The surface this binder covered was made mostly of loops, with aromatic side chains scattered among histidines and charged groups. It belonged to an NADH:flavin oxidoreductase/NADH oxidase N-terminal domain-containing protein from Candidatus Thorarchaeota.

The target sequence, possibly a single domain, was: MVDFSEPIDIAGLEVKNRFVMPPMVRSLASEDGSVTDAVIQHYEDRSRGQVGLIIVEAAAIAWEHRIGMKNIGIHDDRLIPGLKRLADGIKAHGARAFIQINHSGSKTHFNTRYVGPSNIPVVKHKIPEPLSLEEIYDITQKFVDATRRAMEAGFDGVEIHGAHYYLLSEFLSGYTNRRNDEYGGTTKKKAKFSVEVIRAIRRELGDYPLIFRMNGVENVENGITIDEGIEIAKIIEHAGIDVLHISCVVDSTFNPGLPPVFDKESQPDFLKDYPYDSCIPIAGKIRPHVSVPVIGVGEVRDAILVKKVERDNMCDMLGIGRGLLADPYFIQKILEGHEEDIIPWKE

The starting minibinder, 89 residues long, was: MKREEYKFTYDLDDKDKYVDADADVYEDGDRKVFQFILSEKDKNGEILDEYYYVYEEDADGKVHYKNEEVYYNDEEIKRIAKKLLKKLR

The predicted pose of the binder on its target:
Amino acid sequence: MVDFSEPIDIAGLEVKNRFVMPPMVRSLASEDGSVTDAVIQHYEDRSRGQVGLIIVEAAAIAWEHRIGMKNIGIHDDRLIPGLKRLADGIKAHGARAFIQINHSGSKTHFNTRYVGPSNIPVVKHKIPEPLSLEEIYDITQKFVDATRRAMEAGFDGVEIHGAHYYLLSEFLSGYTNRRNDEYGGTTKKKAKFSVEVIRAIRRELGDYPLIFRMNGVENVENGITIDEGIEIAKIIEHAGIDVLHISCVVDSTFNPGLPPVFDKESQPDFLKDYPYDSCIPIAGKIRPHVSVPVIGVGEVRDAILVKKVERDNMCDMLGIGRGLLADPYFIQKILEGHEEDIIPWKE
Amino acid sequence: MKREEYKFTYDLDDKDKYVDADADVYEDGDRKVFQFILSEKDKNGEILDEYYYVYEEDADGKVHYKNEEVYYNDEEIKRIAKKLLKKLR
Repeated sequence: MVDFSEPIDIAGLEVKNRFVMPPMVRSLASEDGSVTDAVIQHYEDRSRGQVGLIIVEAAAIAWEHRIGMKNIGIHDDRLIPGLKRLADGIKAHGARAFIQINHSGSKTHFNTRYVGPSNIPVVKHKIPEPLSLEEIYDITQKFVDATRRAMEAGFDGVEIHGAHYYLLSEFLSGYTNRRNDEYGGTTKKKAKFSVEVIRAIRRELGDYPLIFRMNGVENVENGITIDEGIEIAKIIEHAGIDVLHISCVVDSTFNPGLPPVFDKESQPDFLKDYPYDSCIPIAGKIRPHVSVPVIGVGEVRDAILVKKVERDNMCDMLGIGRGLLADPYFIQKILEGHEEDIIPWKE
Repeated sequence: MKREEYKFTYDLDDKDKYVDADADVYEDGDRKVFQFILSEKDKNGEILDEYYYVYEEDADGKVHYKNEEVYYNDEEIKRIAKKLLKKLR
């Protein structure tokens, strides 16, 4: 039985409790990727609310492959001063500050050159060009440079985005990765790009704390099964990360154009005790197979589900998404026994 | 699984821009899923930004926002998404 109110040590960093603000894109940055006062205020408010770990929303390692118009950028040294103000703001209120670094692959919102492992679209009108080996190497260096910028800005670490069908996720998934070279086929080969990113960061930046976020299950034809998710987790841990953050694609209807293999009624039994699109039971299946701390996330909106996750021993740390958007003090209210005062998410 | 596709165009307050909406409506057991791609375009038809809205109407008729990756804050675009949802429910 885990107690999320207790501190945890991750990569030599004490985190004051085991609650995590997961990365959630808010489109509050400037049009050039610069941190704004609105970005800082948003994250400072959540840090004041006593969450132990904040993972800042997906920051673009390459500007043309950002998620949206007003993304945070981390692709250029000019962005470091604003990122420093953001990291300082978070840390001043007691949270550990991580930032998610991302390449959108084919799932970018802009009219640009779409890229991926193969020419299989995730967004139906955005046909990706398969990456060359030279391009894979170049993007690996962009992940390293982004991590260096996060470190120079004063973030406690980064989260490498290997989930949600962005670029690294596209390589991990048998749905999107149809390559016949060393980057496709077996699970090990599909994970090779992610492993190279992790190893390149370790080579250049040493013990700087790293989270890797992955889909533990994809409800998609040829997607990641739970058995493959466990195998990927072991491969990624061996590559040298400090924390695994387990996401998923369970209700694939929320990802346009993806072909599902199960529905709510036919889903695997181990998922049925949690909300249909929750990744928490998947984190629970993966956790026994790795030694690093595991972050679970999905549909946790009240203290009742928090207590259930603790009793079921599903993860080491618990991500609270919508709850923190609705109520910056969600965590403080849980810690102080004022659960009845939590402001609910309004649909 | 029954799937219906719709296309709409919406004006924006900025007369140099508009939104093309691609909507997929999907019945899955006792729930109904609404997947919207809202493409903000300039007068030349070039995509400036896109918004991925996903809603679920459950068996009780309650509607839930289901895109867990991105939480948009553009009020005009949110109004378009909700107008489209109301039209297709």

All structures and changes in binding here were computed, and none was checked by measurement. Each variant was made by mutating the incumbent, the best binder up to that point.

The first variant, Q35K/E50W/Y52V, had reduced predicted binding. On the binder's third strand, Q35 had hydrogen-bonded to the backbone of target T253, whereas lysine only grazed target P256. On the fourth, tryptophan lay against target H109 and F110 but gave up glutamate's polar contacts, including a salt bridge to target K126. Valine lost tyrosine's reach to target V123. Any of these losses could have mattered.

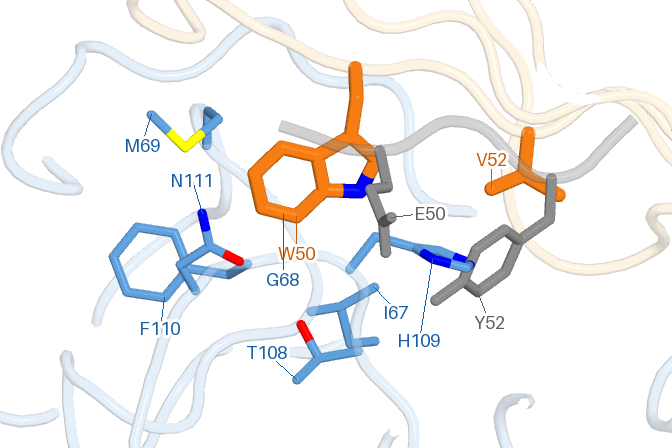
E50W and Y52V near target H109 and F110, with old side chains in gray, new ones in orange and target residues in blue. Here and below, any dashes link polar atoms that lie close in one sampled model; the description keeps to bonds found in a majority of the models.

Y26F/E69D/V70I left predicted binding essentially unchanged. Either ring at binder position 26, on the second strand, rested on target T253. In the loop after the fifth strand, D69 traded a salt bridge with target K107 for hydrogen bonds to target H164 and Y166, while I70 added contact with target H109. Together they brought no net advantage.

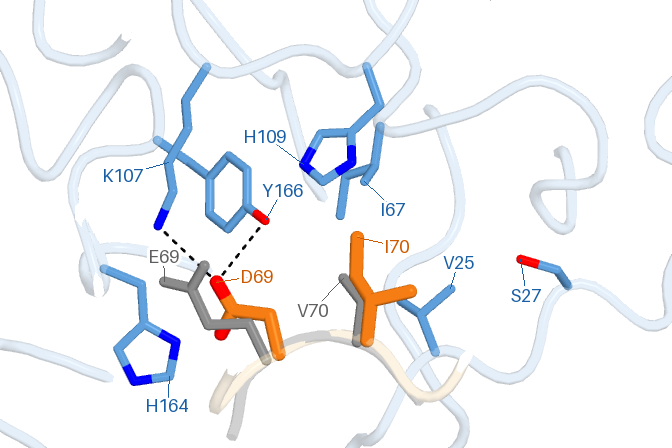
E69D and V70I among target V25, K107, H109, H164 and Y166.

E57L, on the fourth strand, was computed to be neutral. Neither glutamate nor leucine made lasting contact with the target, which probably explained why removing the charge mattered so little.

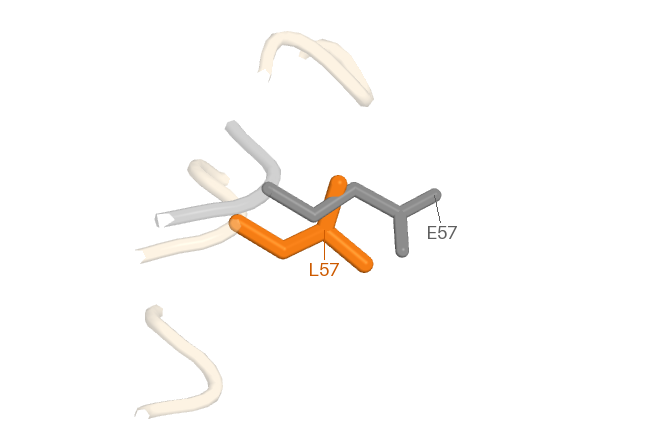
E57L, with no target residue near enough to draw.

With V63I, on the fifth strand, predicted binding again stayed level. Valine had only brushed target E347, and the larger isoleucine did no more. The starting design remained the incumbent.

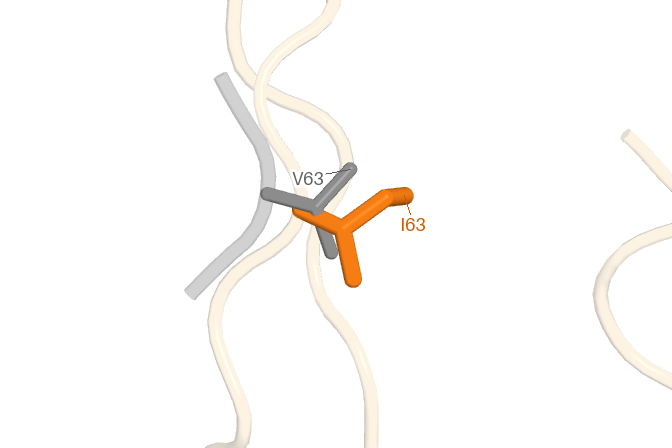
V63I, with no target residue within drawing range.

R3T/H64N/K66E was computed to be unfavorable. Binder K66, in the loop, had rested on target F254 and paired with target D277. Glutamate instead put a negative charge near target D251 and D277. On the binder's strands, T3 gained a hydrogen bond to target K124 and N64 lost a faint contact with target E347. Repulsion was a plausible cause, but the binder also shifted, and K66E was never tried alone.

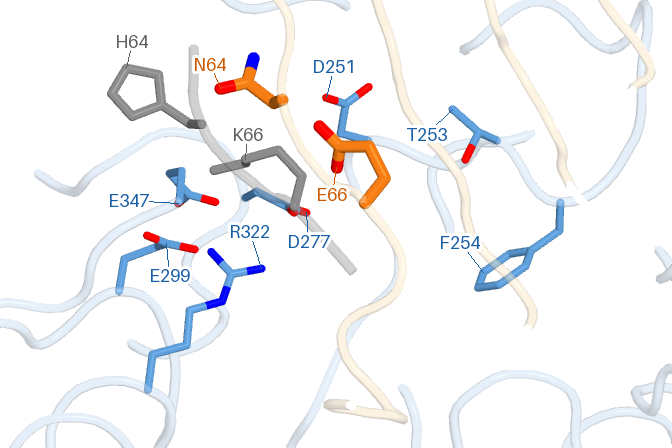
K66E and H64N with target D251, F254, D277 and E347.

Next came E69D by itself, and predicted binding improved. Aspartate, one methylene shorter than glutamate, kept the backbone hydrogen bond to target V25 and, this time, the salt bridge to target K107. It also hydrogen-bonded to target H164 and Y166, so the shorter arm seemed to place the carboxylate better. Its earlier companions, Y26F and V70I, may have masked the benefit. This variant became the incumbent, and E69D was carried forward.

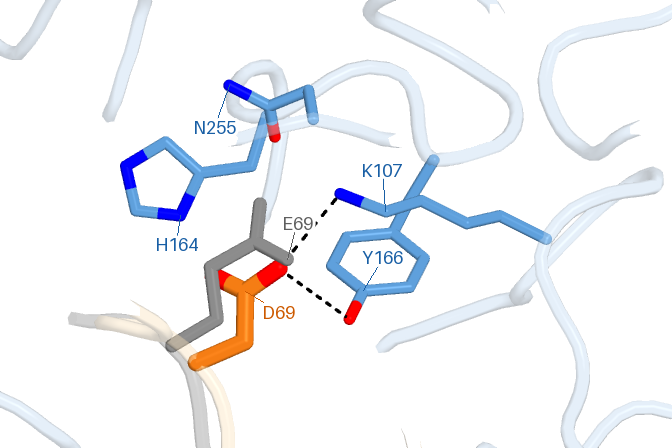
E69D beside target K107, H164 and Y166.

Against that new incumbent, E50R made no appreciable difference to predicted binding. Binder E50 had made backbone hydrogen bonds with target H109 and a salt bridge with target K126. Arginine abandoned these and leaned on target F110. New packing, there and elsewhere, may have compensated.

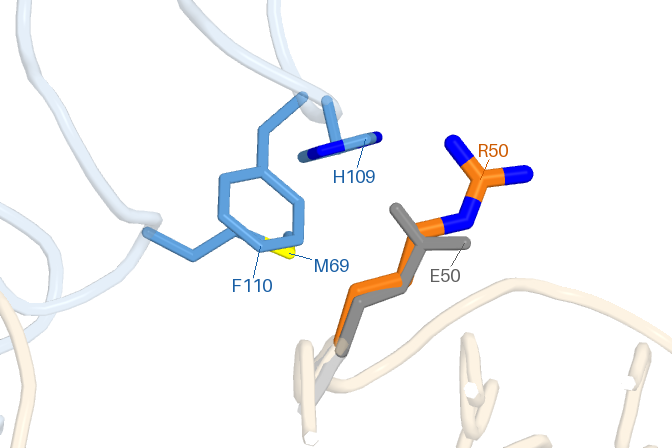
E50R near target M69, H109 and F110, with the old binder laid onto the new pose.

Predicted binding was reduced by Y65D, on the fifth strand. Its backbone hydrogen bonds to target R322 and E347 survived, so the direct contacts did not explain the result. An added acid near target E347 may have been costly, and binder D69 also lost its salt bridge to target K107.

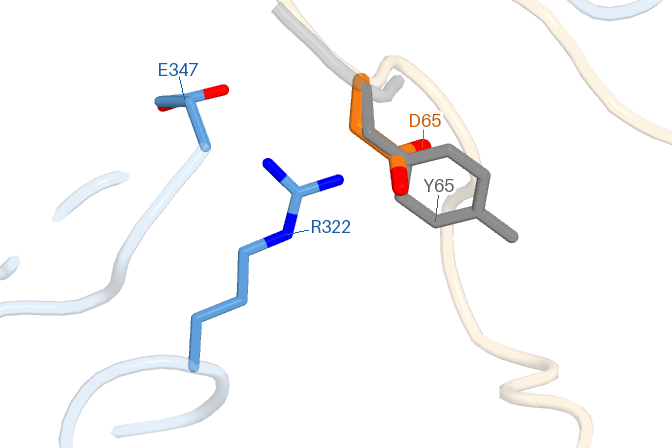
Y65D with target R322 and E347.

Y26F/Y65L/V70I came out neutral in the prediction. Without its hydroxyl, binder residue 26 lost the hydrogen bond it made in the incumbent to the backbone of target T253, and settled against target P260. Binder L65 preserved the backbone bonds, and I70 again reached target H109. Binder D69 switched its salt bridge from target K107 to R213 and lost its hydrogen bond to target Y166. Gains and losses may have cancelled.

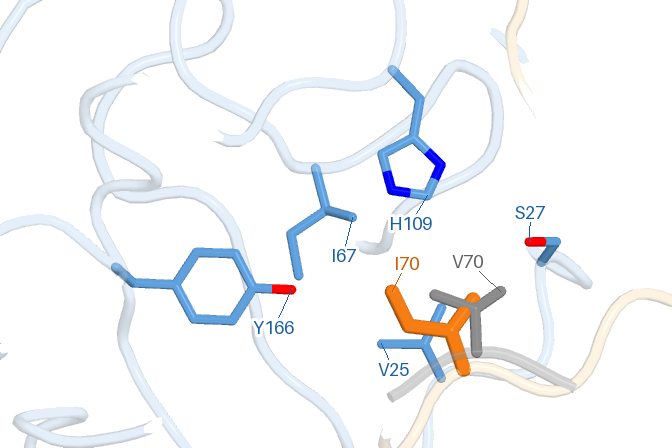
V70I among target V25, I67, H109 and Y166.

R31K, on the third strand, reduced predicted binding. Arginine had combined a salt bridge to target D251 with a hydrogen bond to target T253. Lysine kept only the salt bridge, the binder moved, and its E50 lost the pairing with target K126. Positive charge alone apparently could not replace arginine's broad, hydrogen-bonding guanidinium group.

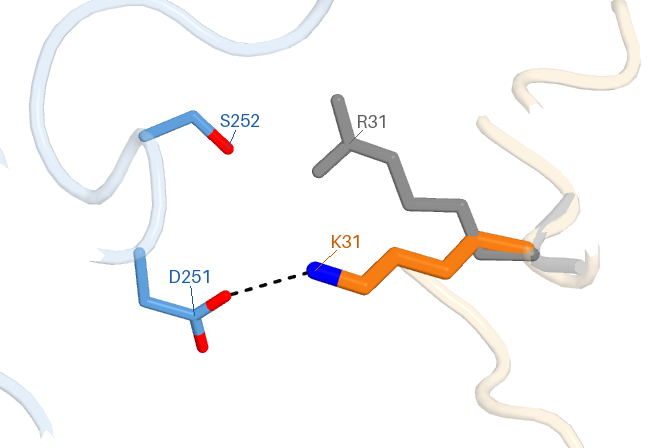
R31K near target D251 and S252, with the old binder superimposed on the new pose.

For V33L, further along that strand, predicted binding was about the same. Valine had scarcely reached target T253, while leucine nestled against target T253, F254 and F262. The extra packing brought no evident gain, perhaps because binder D69 lost its salt bridge to target K107.

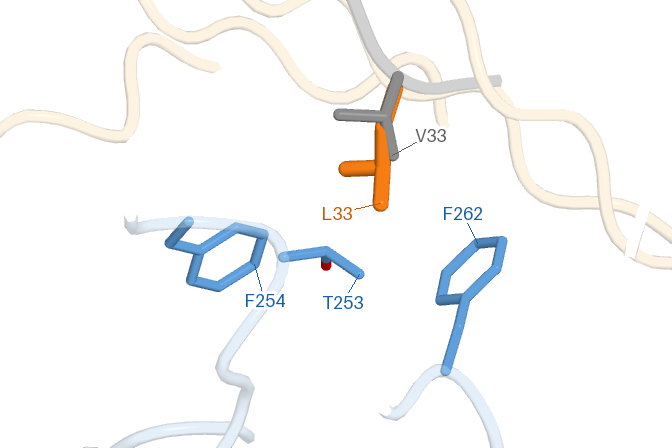
V33L with target T253, F254 and F262.

D24F/E50S/Y72S was computed to be strongly unfavorable. In the incumbent, D24 on the second strand and E50 had paired with target K124 and K126 respectively, while the binder's loop residue Y72 had packed against and hydrogen-bonded to target H109. The variant could not be placed reliably on the target, so its contacts were unknown. Removing both acids and the ring may have stripped away too much support, but no single mutation could be blamed.

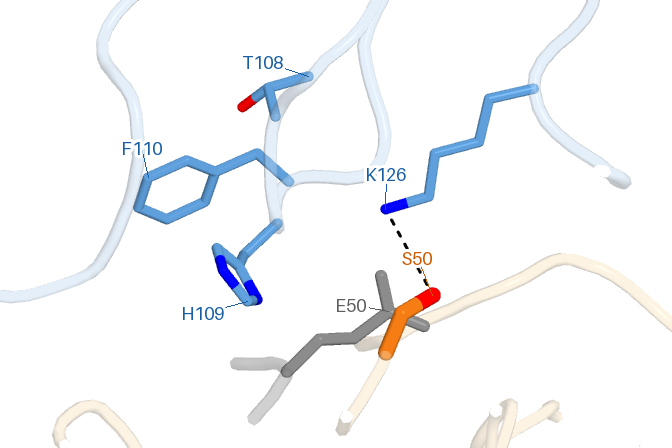
E50S with target T108, H109, F110 and K126.

With R31I, predicted binding was reduced. Isoleucine touched target K264 but could supply neither the salt bridge to target D251 nor the hydrogen bond to target T253. Taken with the lysine result, this suggested that the site suited arginine's combination of reach, charge and hydrogen bonding.

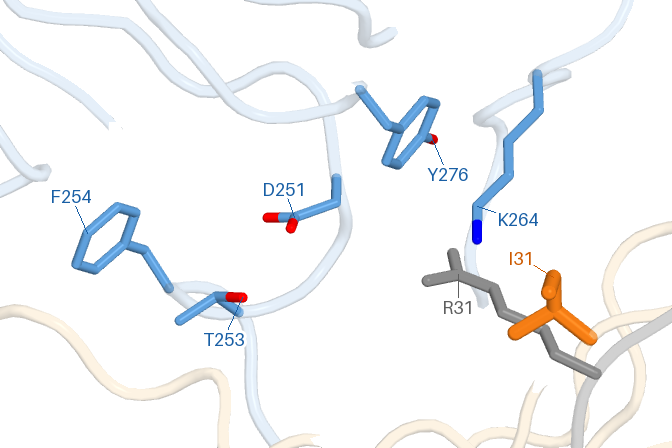
R31I among target D251, T253, K264 and Y276.

E50L left predicted binding effectively unchanged. Like arginine at this position, leucine exchanged the contacts with target H109 and K126 for packing on target F110. The binder repositioned, and its D49 found a salt bridge with target K70. Glutamate thus appeared replaceable when other contacts could form, though the incumbent stayed.

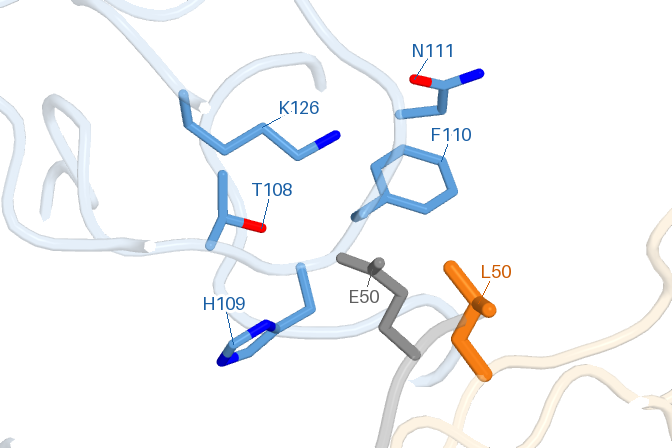
E50L near target H109, F110 and K126.

Y26F/Y65L/Y71F was computed to be favorable and became the incumbent. In the binder's loop, Y71 had sat among target M24, R322, L325 and W345. Phenylalanine lost the hydrogen bond to target R322 but kept that packing, added packing on target R26, and retained the backbone bonds to target V25 and R26. Binder F26 and L65 behaved as before, and binder N67 gained a backbone hydrogen bond to target R322.

The largely nonpolar pocket may have preferred a ring without a hydroxyl. However, this variant differed from the neutral Y26F/Y65L/V70I both in carrying Y71F and in keeping V70, so Y71F could not take sole credit.

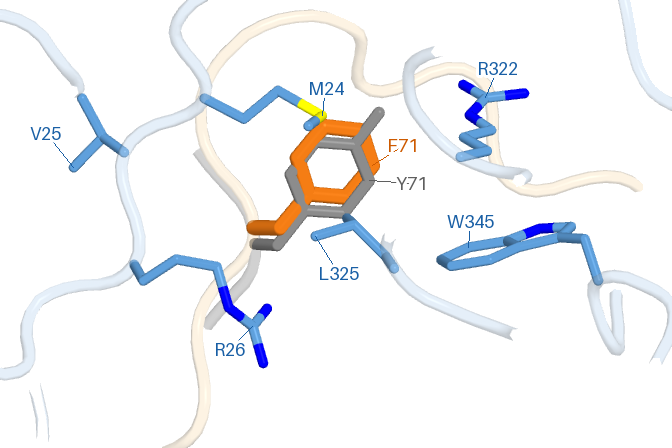
Y71F among target M24, V25, R26, R322, L325 and W345.

The best design overall therefore carried Y26F/Y65L/E69D/Y71F, and its predicted binding was greatly improved over the start.

Its sequence was: MKREEYKFTYDLDDKDKYVDADADVFEDGDRKVFQFILSEKDKNGEILDEYYYVYEEDADGKVHLKNEDVFYNDEEIKRIAKKLLKKLR

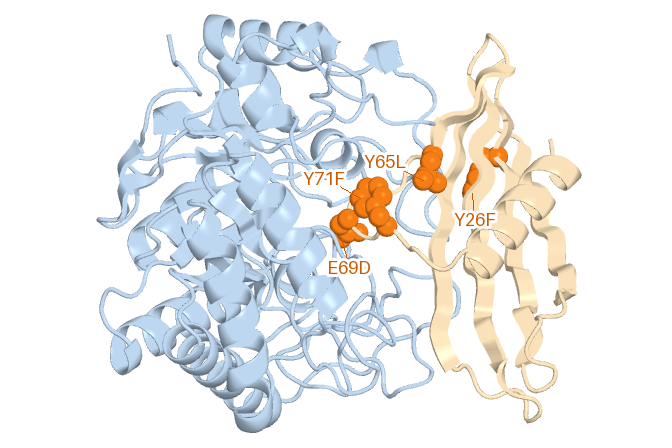
The whole final complex, with the target in pale blue, the binder in pale orange and side chains that differ from the start as orange spheres.

So what did this target want from a binder? The predictions favored a loop held by backbone hydrogen bonds to target V25, R26 and R322. Within it, they favored a short acid at binder position 69, facing target H164 and Y166, the only gain traced to a single mutation. An aromatic ring at binder position 71 filled the pocket by target M24 and W345, with phenylalanine doing best in the company of binder F26 and L65.

Around that loop, the predictions favored keeping arginine at binder position 31, although in the final model it lay against target K264 and Y276, leaving the reason uncertain. The best design also retained K66 opposite target D277, D24 opposite target K124, Q35 against target P256, and Y52 and Y72 on target H109, all tested only in combinations.

The changes to avoid were lysine or isoleucine at binder position 31, aspartate at 65, probably an acid at 66, and removing several polar and aromatic contacts around target H109 at once. Binder position 50 tolerated arginine or leucine, while more hydrophobic side chains at 33, 57 and 63 offered no predicted gain.